# Editing a minibinder against glycerol dehydrogenase

The target is glycerol dehydrogenase from the Terrabacteria group.

Target sequence: MAKILCSPSKYVQGAGELKKLGEYAQKYGKKALVLITESGYKRIGDVVNTGFEGYEITPVYEYFNRECSKNEINRLVDIMNEKGCDVVIGIGGGKILDTAKAVAYYKEAPVLICPTIASTDAPCSALSVIYTDAGVFEEYLFLPANPDMVLMDRDHCKVTGKTYRFRNG

Starting binder: ESIMDRIEREFRRLAREGRIDEADIPDDPAQFEHVLEMMIAGNEPVAEVVVDGNRFIVRFTGPTSFTLERLPN

In silico complex, binder last:
């Protein structure tokens, strides 16, 4: 299948959309690596769990460990291989989303990203910024495509640097 | 013309052409603006956009111009 025949990216935004995450994600795979911070899981894990109930996909949660680094990416790829995950879902801020995109790239798997902070960083972009474990910039990982899906639940996504209000005077 | 003004103009066009019911126009068009800004930043020329359960195709026809088309659910 040629890449020029791929379906276009999908952008979903609305209140309560995380409670339907499985409805969307089951179209991409049957077992999802769900990357989230421990604090993120404590805050919204119940909502995300509800989103998978009743759909033909199951989550495998993994805590994001600090940095979008080669070591973290490799660790997550290994988990996907061990657990048989076939889709990646990143939930959180820019570093998690960049990590999810990179992991999906190396696995040749679909990726869904769920920002919890809407910012001028382009989470839907075909780029992941790679850092060393110590947080020092290392390289740009250019990806072949934008994420398969961007899902923003208005109840759990905070806007920074942008507003839903008209800004131009 | 701001992105918000273009969004409103596209919805008025769809309504005038009988291609969308006014009840299906998103109550908060700023949500559409946010999605379009992400598409611009990511160099995404065409995408399916769903806002509050209403589905659209967005196509950029230039650096700051675009069209909206309503998709059935």
């Amino acid at each position: 299948m040629a890449k020029i025949l791929c379906s276009p990216s999908k952008y979903v935004q609305g209140a309560g959309e995380l409670k339907k995450l499985g409805e969307y994600a089951q179209k991409y795979g049957k077992k999802a690596l769900v990357l989230i911070t421990e604090s993120g899981y404590k805050r919204i894990g119940d909502v995300v769990n509800t989103g998978f109930e009743g759909y033909e996909i199951t989550p495998v949660y993994e805590y994001f460990n600090r940095e979008c680094s080669k070591n973290e990416i490799n660790r997550l790829v290994d988990i996907m291989n061990e657990k048989g995950c076939d889709v990646v879902i990143g939930i959180g801020g820019g570093k998690i989303l960049d990590t999810a995109k990179a992991v999906a790239y190396y696995k040749e798997a679909p990726v869904l990203i769920c920002p919890t902070i809407a910012s001028t960083d382009a989470p839907c972009s075909a780029l992941s910024v790679i850092y060393t474990d110590a947080g020092v910039f290392e390289e740009y990982l250019f990806l072949p495509a934008n994420p398969d899906m961007v899902l923003m639940d208005r109840d759990h996504c905070k806007v920074t640097g942008k507003t839903y209000r008209f800004r131009n005077g | 013309e701001s992105i918000m003004d273009r969004i409103e103009r596209e919805f008025r066009r769809l309504a005038r052409e009988g291609r969308i019911d006014e009840a299906d126009i998103p109550d908060d068009p700023a949500q559409f603006e946010h999605v379009l800004e992400m598409m611009i930043a990511g160099n995404e020329p065409v995408a399916e956009v769903v806002v509050d359960g209403n589905r659209f195709i967005v196509r950029f026809t230039g650096p700051t111009s675009f069209t909206l088309e309503r998709l059935p659910n």

All structures and binding outcomes here are computed predictions, not measurements.

## Q31E+H34N+A47H

In the starting binder, Q31 hydrogen-bonds to target R154, H34 rests against target A118 and M152, and A47 touches target Y11. This mutant ranks far lower than the start. It has no reliable modelled placement, so the responsible edit cannot be identified.

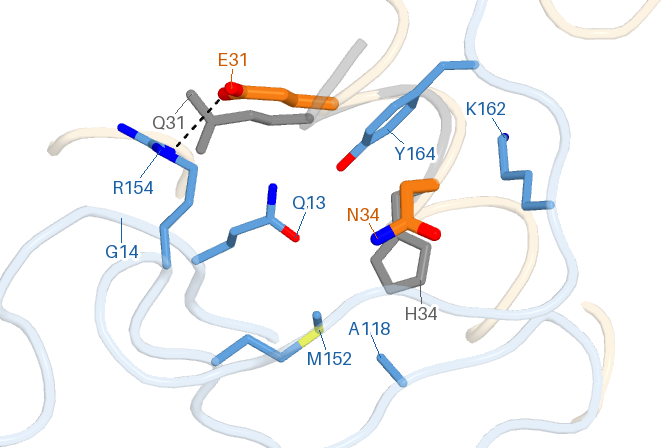
H34N and Q31E near target A118, M152 and R154, with old side chains gray, new ones orange and target residues blue. Each close-up shows one of several predicted models, with close polar atoms joined by dashes; the text goes by what most predictions agree on, which may be fewer bonds.

## Q31F+E33Q

Both edits sit in the binder's second helix, where Q31 meets target R154 and E33 has no lasting partner. The modelled interface improves greatly, and this becomes the running best.

The binder repositions, with F31 against target Y11, V12, Q13 and M152, while Q33 makes no stable contact. An aromatic ring covering this largely nonpolar patch is the likely benefit, although the edits are not tested separately.

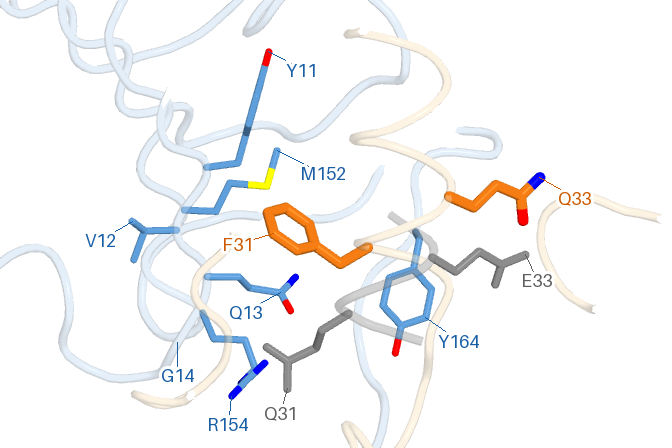
Q31F and E33Q with target Y11, V12, Q13 and M152.

## M38A+E44S+D52R

Binder M38 touches target Y11, C124 and N146, and E44 hydrogen-bonds to target S9, Y11 and N146. Binder D52 pairs backbones with target Q13 and forms a salt bridge with R154.

Together, the edits are predicted to diminish binding sharply, and no trustworthy arrangement emerges. Shortening two contacting side chains could contribute, as could putting a positive charge near target R154.

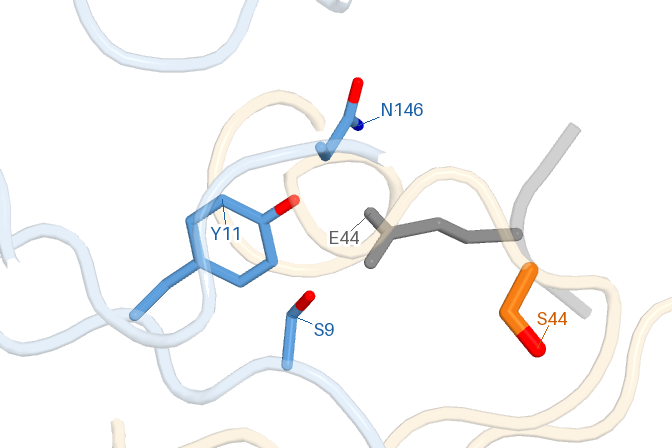
E44S overlaid on the earlier pose, with target S9, Y11 and N146.

## R13A+F31L

R13, in the binder's first helix, has no regular target contact, while F31 covers target Y11, V12, Q13 and M152. The mutant is much inferior by the score.

The binder moves, and L31 meets target M152, R154 and V159, away from Y11. Leucine may be a poor substitute for the broad ring, though R13A could also matter.

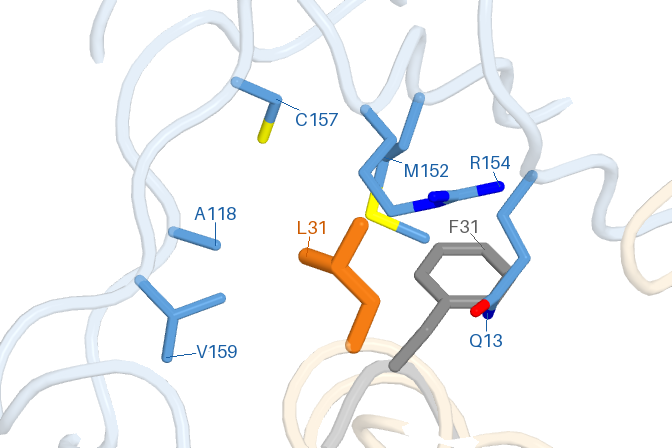
F31L with target M152, R154 and V159, the old binder overlaid on the new pose.

## A30L

A30, in the binder's second helix, lies against target Y164. Leucine here is expected to hurt considerably.

L30 touches target V159 instead, and the displaced binder loses F31's contacts with target Y11 and V12. The extra bulk probably disturbs the seating of the neighbouring ring.

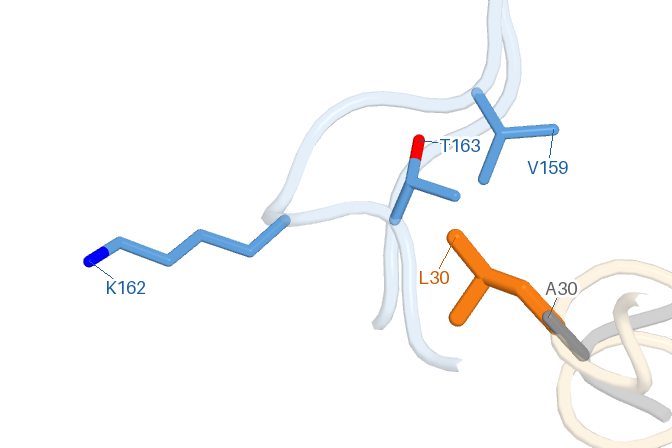
A30L with target V159, K162 and T163, the old binder overlaid on the new pose.

## A30Y+H34Y+E44L

Binder A30 touches target Y164, H34 hydrogen-bonds to the target's S119 backbone, and E44 bonds to target S9, Y11 and N146. This combination ranks lower than the running best.

Y30 reaches target R165, Y34 meets C124, M152 and Y164, and L44 rests on N146. The added packing apparently fails to repay the lost hydrogen bonds.

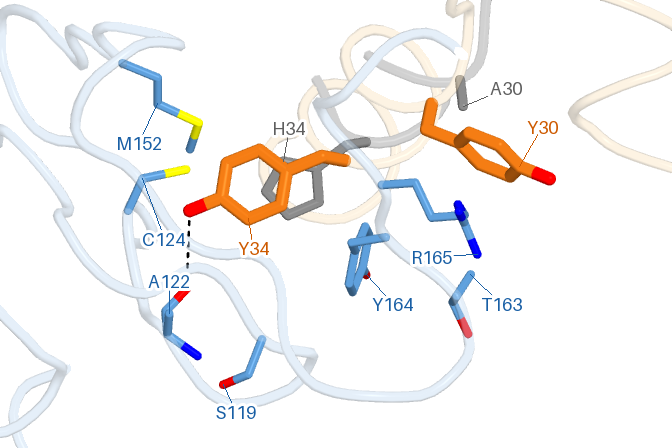
H34Y and A30Y with target C124, M152, Y164 and R165.

## E44L

This edit alone replaces the binder's loop glutamate that bonds to target S9, Y11 and N146. The modelled interface deteriorates badly.

L44 touches only target Y11, and the binder shifts, losing M38's backbone bond to target N146. Leucine's side chain cannot accept hydrogen bonds, which likely explains the cost. The contacts do not show why the previous mutant, also carrying E44L, suffers less.

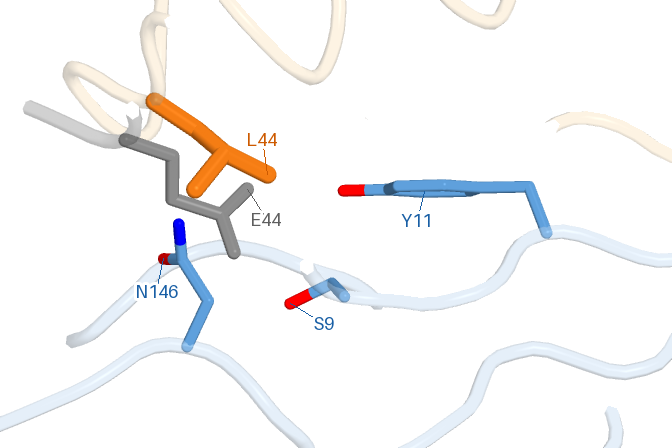
E44L with target S9, Y11 and N146.

## D28L

D28, in the loop before the binder's second helix, leans on target Y164. Leucine is predicted to boost binding, and the mutant takes over as the running best.

In the adjusted pose, L28 pairs backbones with target Y164 and joins binder I7, E8 and F11 around target F166. A nonpolar side chain plausibly suits that ring better than aspartate. I7 and E8 also reach it in the lower-ranked A30L mutant, so touching it is not enough.

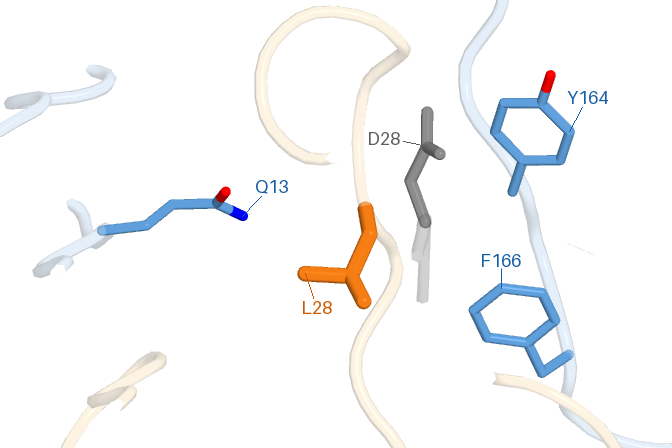
D28L with target Q13, Y164 and F166, the old binder overlaid on the new pose.

## H34I

Binder H34 now hydrogen-bonds to the backbone of target T120 and A122 and touches T120 and C124. With isoleucine, the design ranks far lower.

The binder docks differently, placing I34 against target Y11 and M152. Histidine's ring nitrogens probably anchor the helix to the target loop in a way that a hydrocarbon cannot.

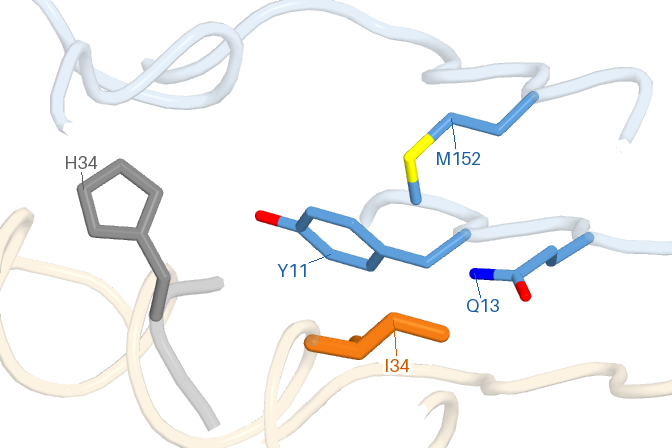
H34I with target Y11, Q13 and M152, the old binder overlaid on the new pose.

## H34F+T64E+S65E

Binder H34 bonds to the backbone of target T120 and A122, while loop residues T64 and S65 have no consistent target partner. These edits are expected to hurt substantially.

None of the new residues holds a contact, and the repositioned binder loses R12's bond to target F166. Phenylalanine keeps a ring but lacks the nitrogens, a plausible cause, though the glutamates may contribute.

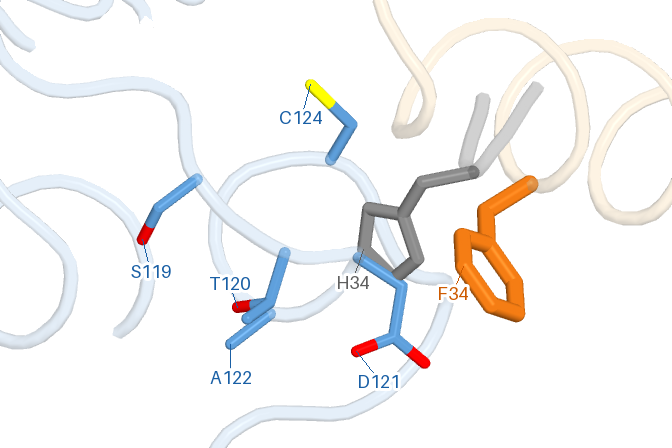
H34F beside target S119, T120, D121, A122 and C124.

## E37M+T64E

Neither E37, in the binder's second helix, nor T64 keeps a contact with the target. The score puts this mutant far below the running best. M37 and E64 also lack stable partners, so the contacts leave the drop unexplained.

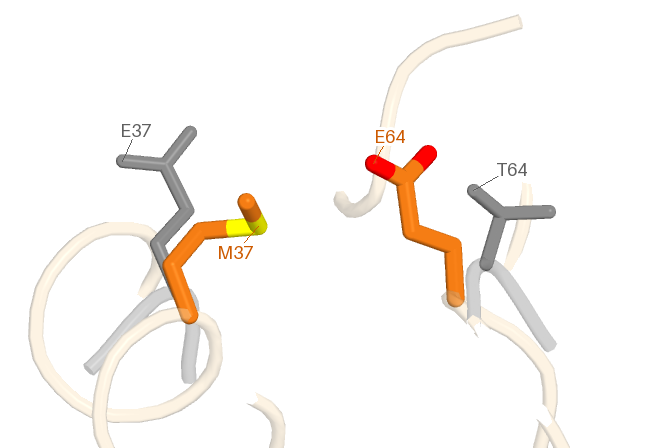
E37M and T64E, with no target residue close enough to draw.

## E8V+A23I+L28Y

Binder E8 touches target F166, A23 grazes target R167, and L28 contacts both Y164 and F166 on the target. Predicted binding diminishes steeply.

V8 meets target Y164 and F166, and I23 pairs backbones with F166. As the binder shifts, Y28 relocates toward target A118, M152 and V159, losing the backbone bond to Y164. That rearrangement may outweigh the gains, but no edit is isolated.

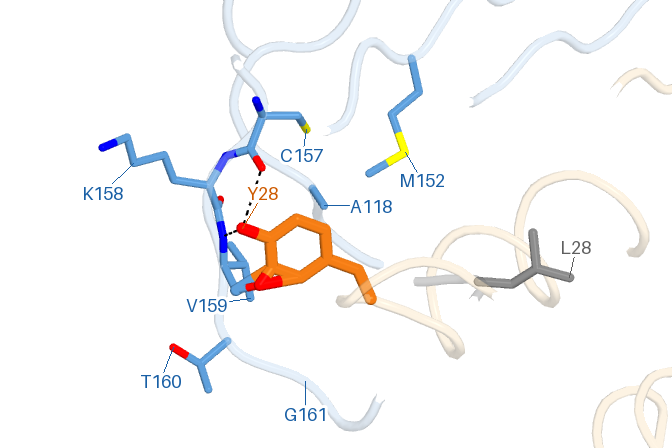
L28Y with target A118, M152, C157, V159 and T160, the old binder overlaid on the new pose.

## R12E+A30I+F31L

Binder R12 hydrogen-bonds to target F166 and N168, and A30 pairs backbones with target K162. Binder F31 nestles among target Y11, P115, A118, A122, V150 and M152. The mutant is markedly inferior by the score.

E12 has no lasting partner, I30 meets target Y164 and R167, and L31 moves to Q13 and R154. The binder's first helix also loses its grip on target F166. Any edit could be responsible, and the result echoes the earlier A30L and F31L mutants.

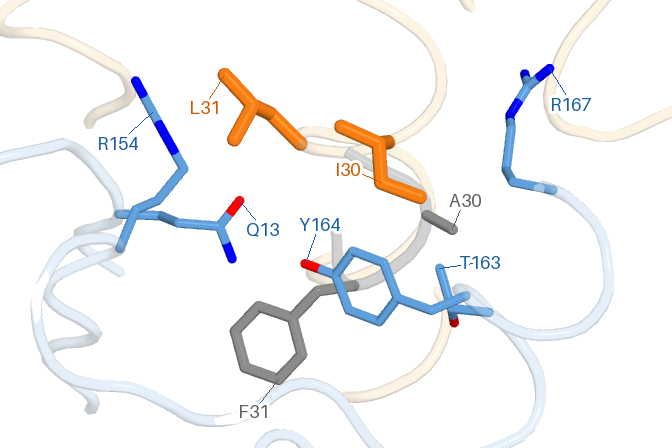
F31L and A30I with target Q13, R154, Y164 and R167, the old binder overlaid on the new pose.

## L28Q+P29L+F32R

Binder L28 contacts target Y164 and F166, P29 touches target Q13 and V159, and F32 lies against target Y11. This trio ranks much lower, with no dependable placement. Making two nonpolar contacts polar could be costly, as could losing proline's constraint on the loop.

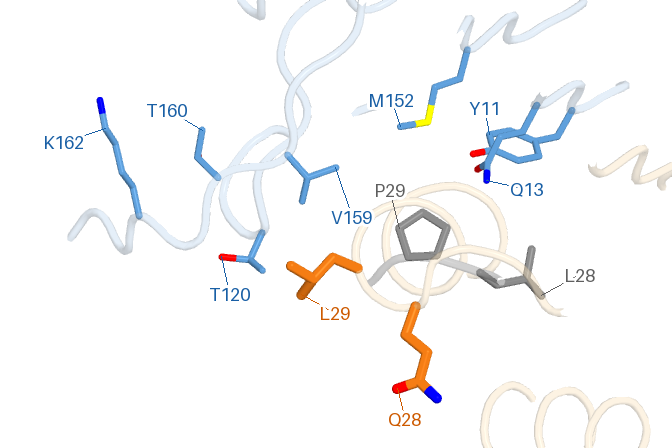
P29L and L28Q with target Y11, Q13, M152 and V159.

## D24N+M38N+S65E

Binder M38 touches target C124 and S125 and makes a backbone bond to target N146, while D24 and S65 have no steady partners. The modelled interface improves, giving a new running best.

N38 keeps the S125 contact and the N146 bond, while N24 and E65 remain unengaged. A smaller polar residue may suit this spot, but no new contact explains the gain or singles out an edit.

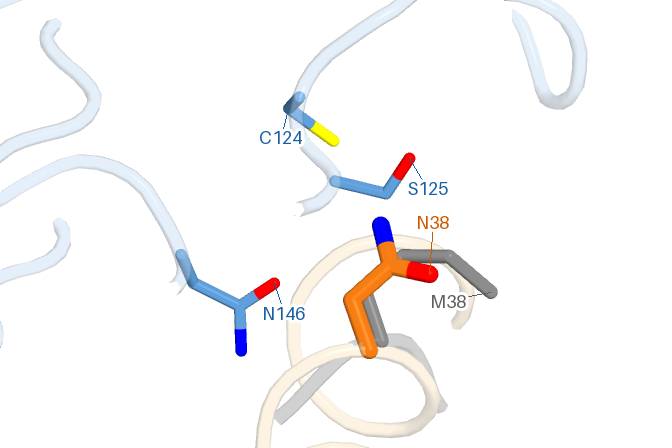
M38N with target C124, S125 and N146.

## S2Y+H34F+T64E

Binder S2 and T64 hold no target contact, while H34 bonds to the backbone of target T120 and A122. The changes are expected to hurt severely, and no reliable pose is found. Losing histidine's bonds is a plausible cause, but T64E also appears only in mutants that rank far lower.

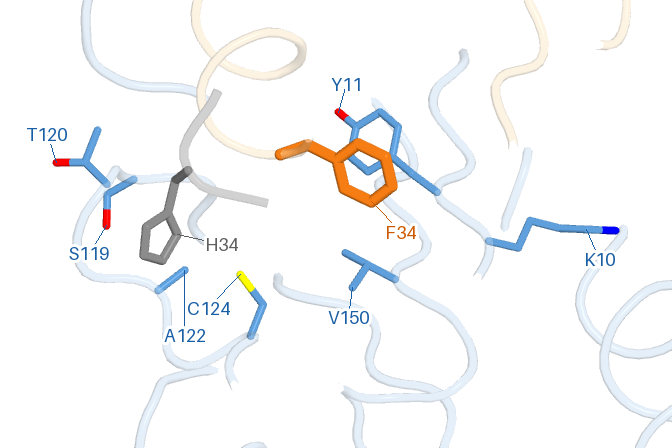
H34F overlaid on the earlier pose, with target S119, T120, A122 and C124.

## The overall best design

The best design carries D24N+D28L+Q31F+E33Q+M38N+S65E. It ranks far higher than the start, and its interface is predicted with confidence.

Final binder: ESIMDRIEREFRRLAREGRIDEANIPDLPAFFQHVLENMIAGNEPVAEVVVDGNRFIVRFTGPTEFTLERLPN

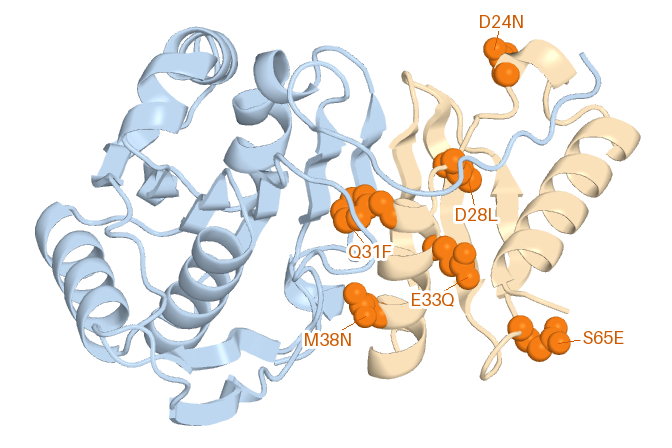
The final complex, with the target pale blue, the binder pale orange and the changed side chains as orange spheres.

## What this target wants

The predictions favor phenylalanine at binder position 31, filling the largely nonpolar site around target Y11, P115, V150 and M152. They also favor leucine at 28, which surrounds target F166 together with binder I7, F11 and I25. Between these positions, a small alanine at 30 fares best.

The favored polar anchors are binder H34, bonding to the backbone of target T120 and A122, and E44, bonding to target S9 and N146. Binder E48, V50 and D52 pair backbones along target S9 to Q13, with salt bridges from E48 to target K10 and from D52 to target R154. That pairing persists from the start, though no edit tests it alone. Asparagine is acceptable at binder position 38.

The predictions most directly discourage leucine at 30, isoleucine at 34 and leucine at 44, each tested singly. F31L, H34F and T64E look unfavorable too, but only in combinations. Overall, the models favor adding nonpolar contact near the target's aromatic residues while preserving the hydrogen bonds that appear to hold the binder in place.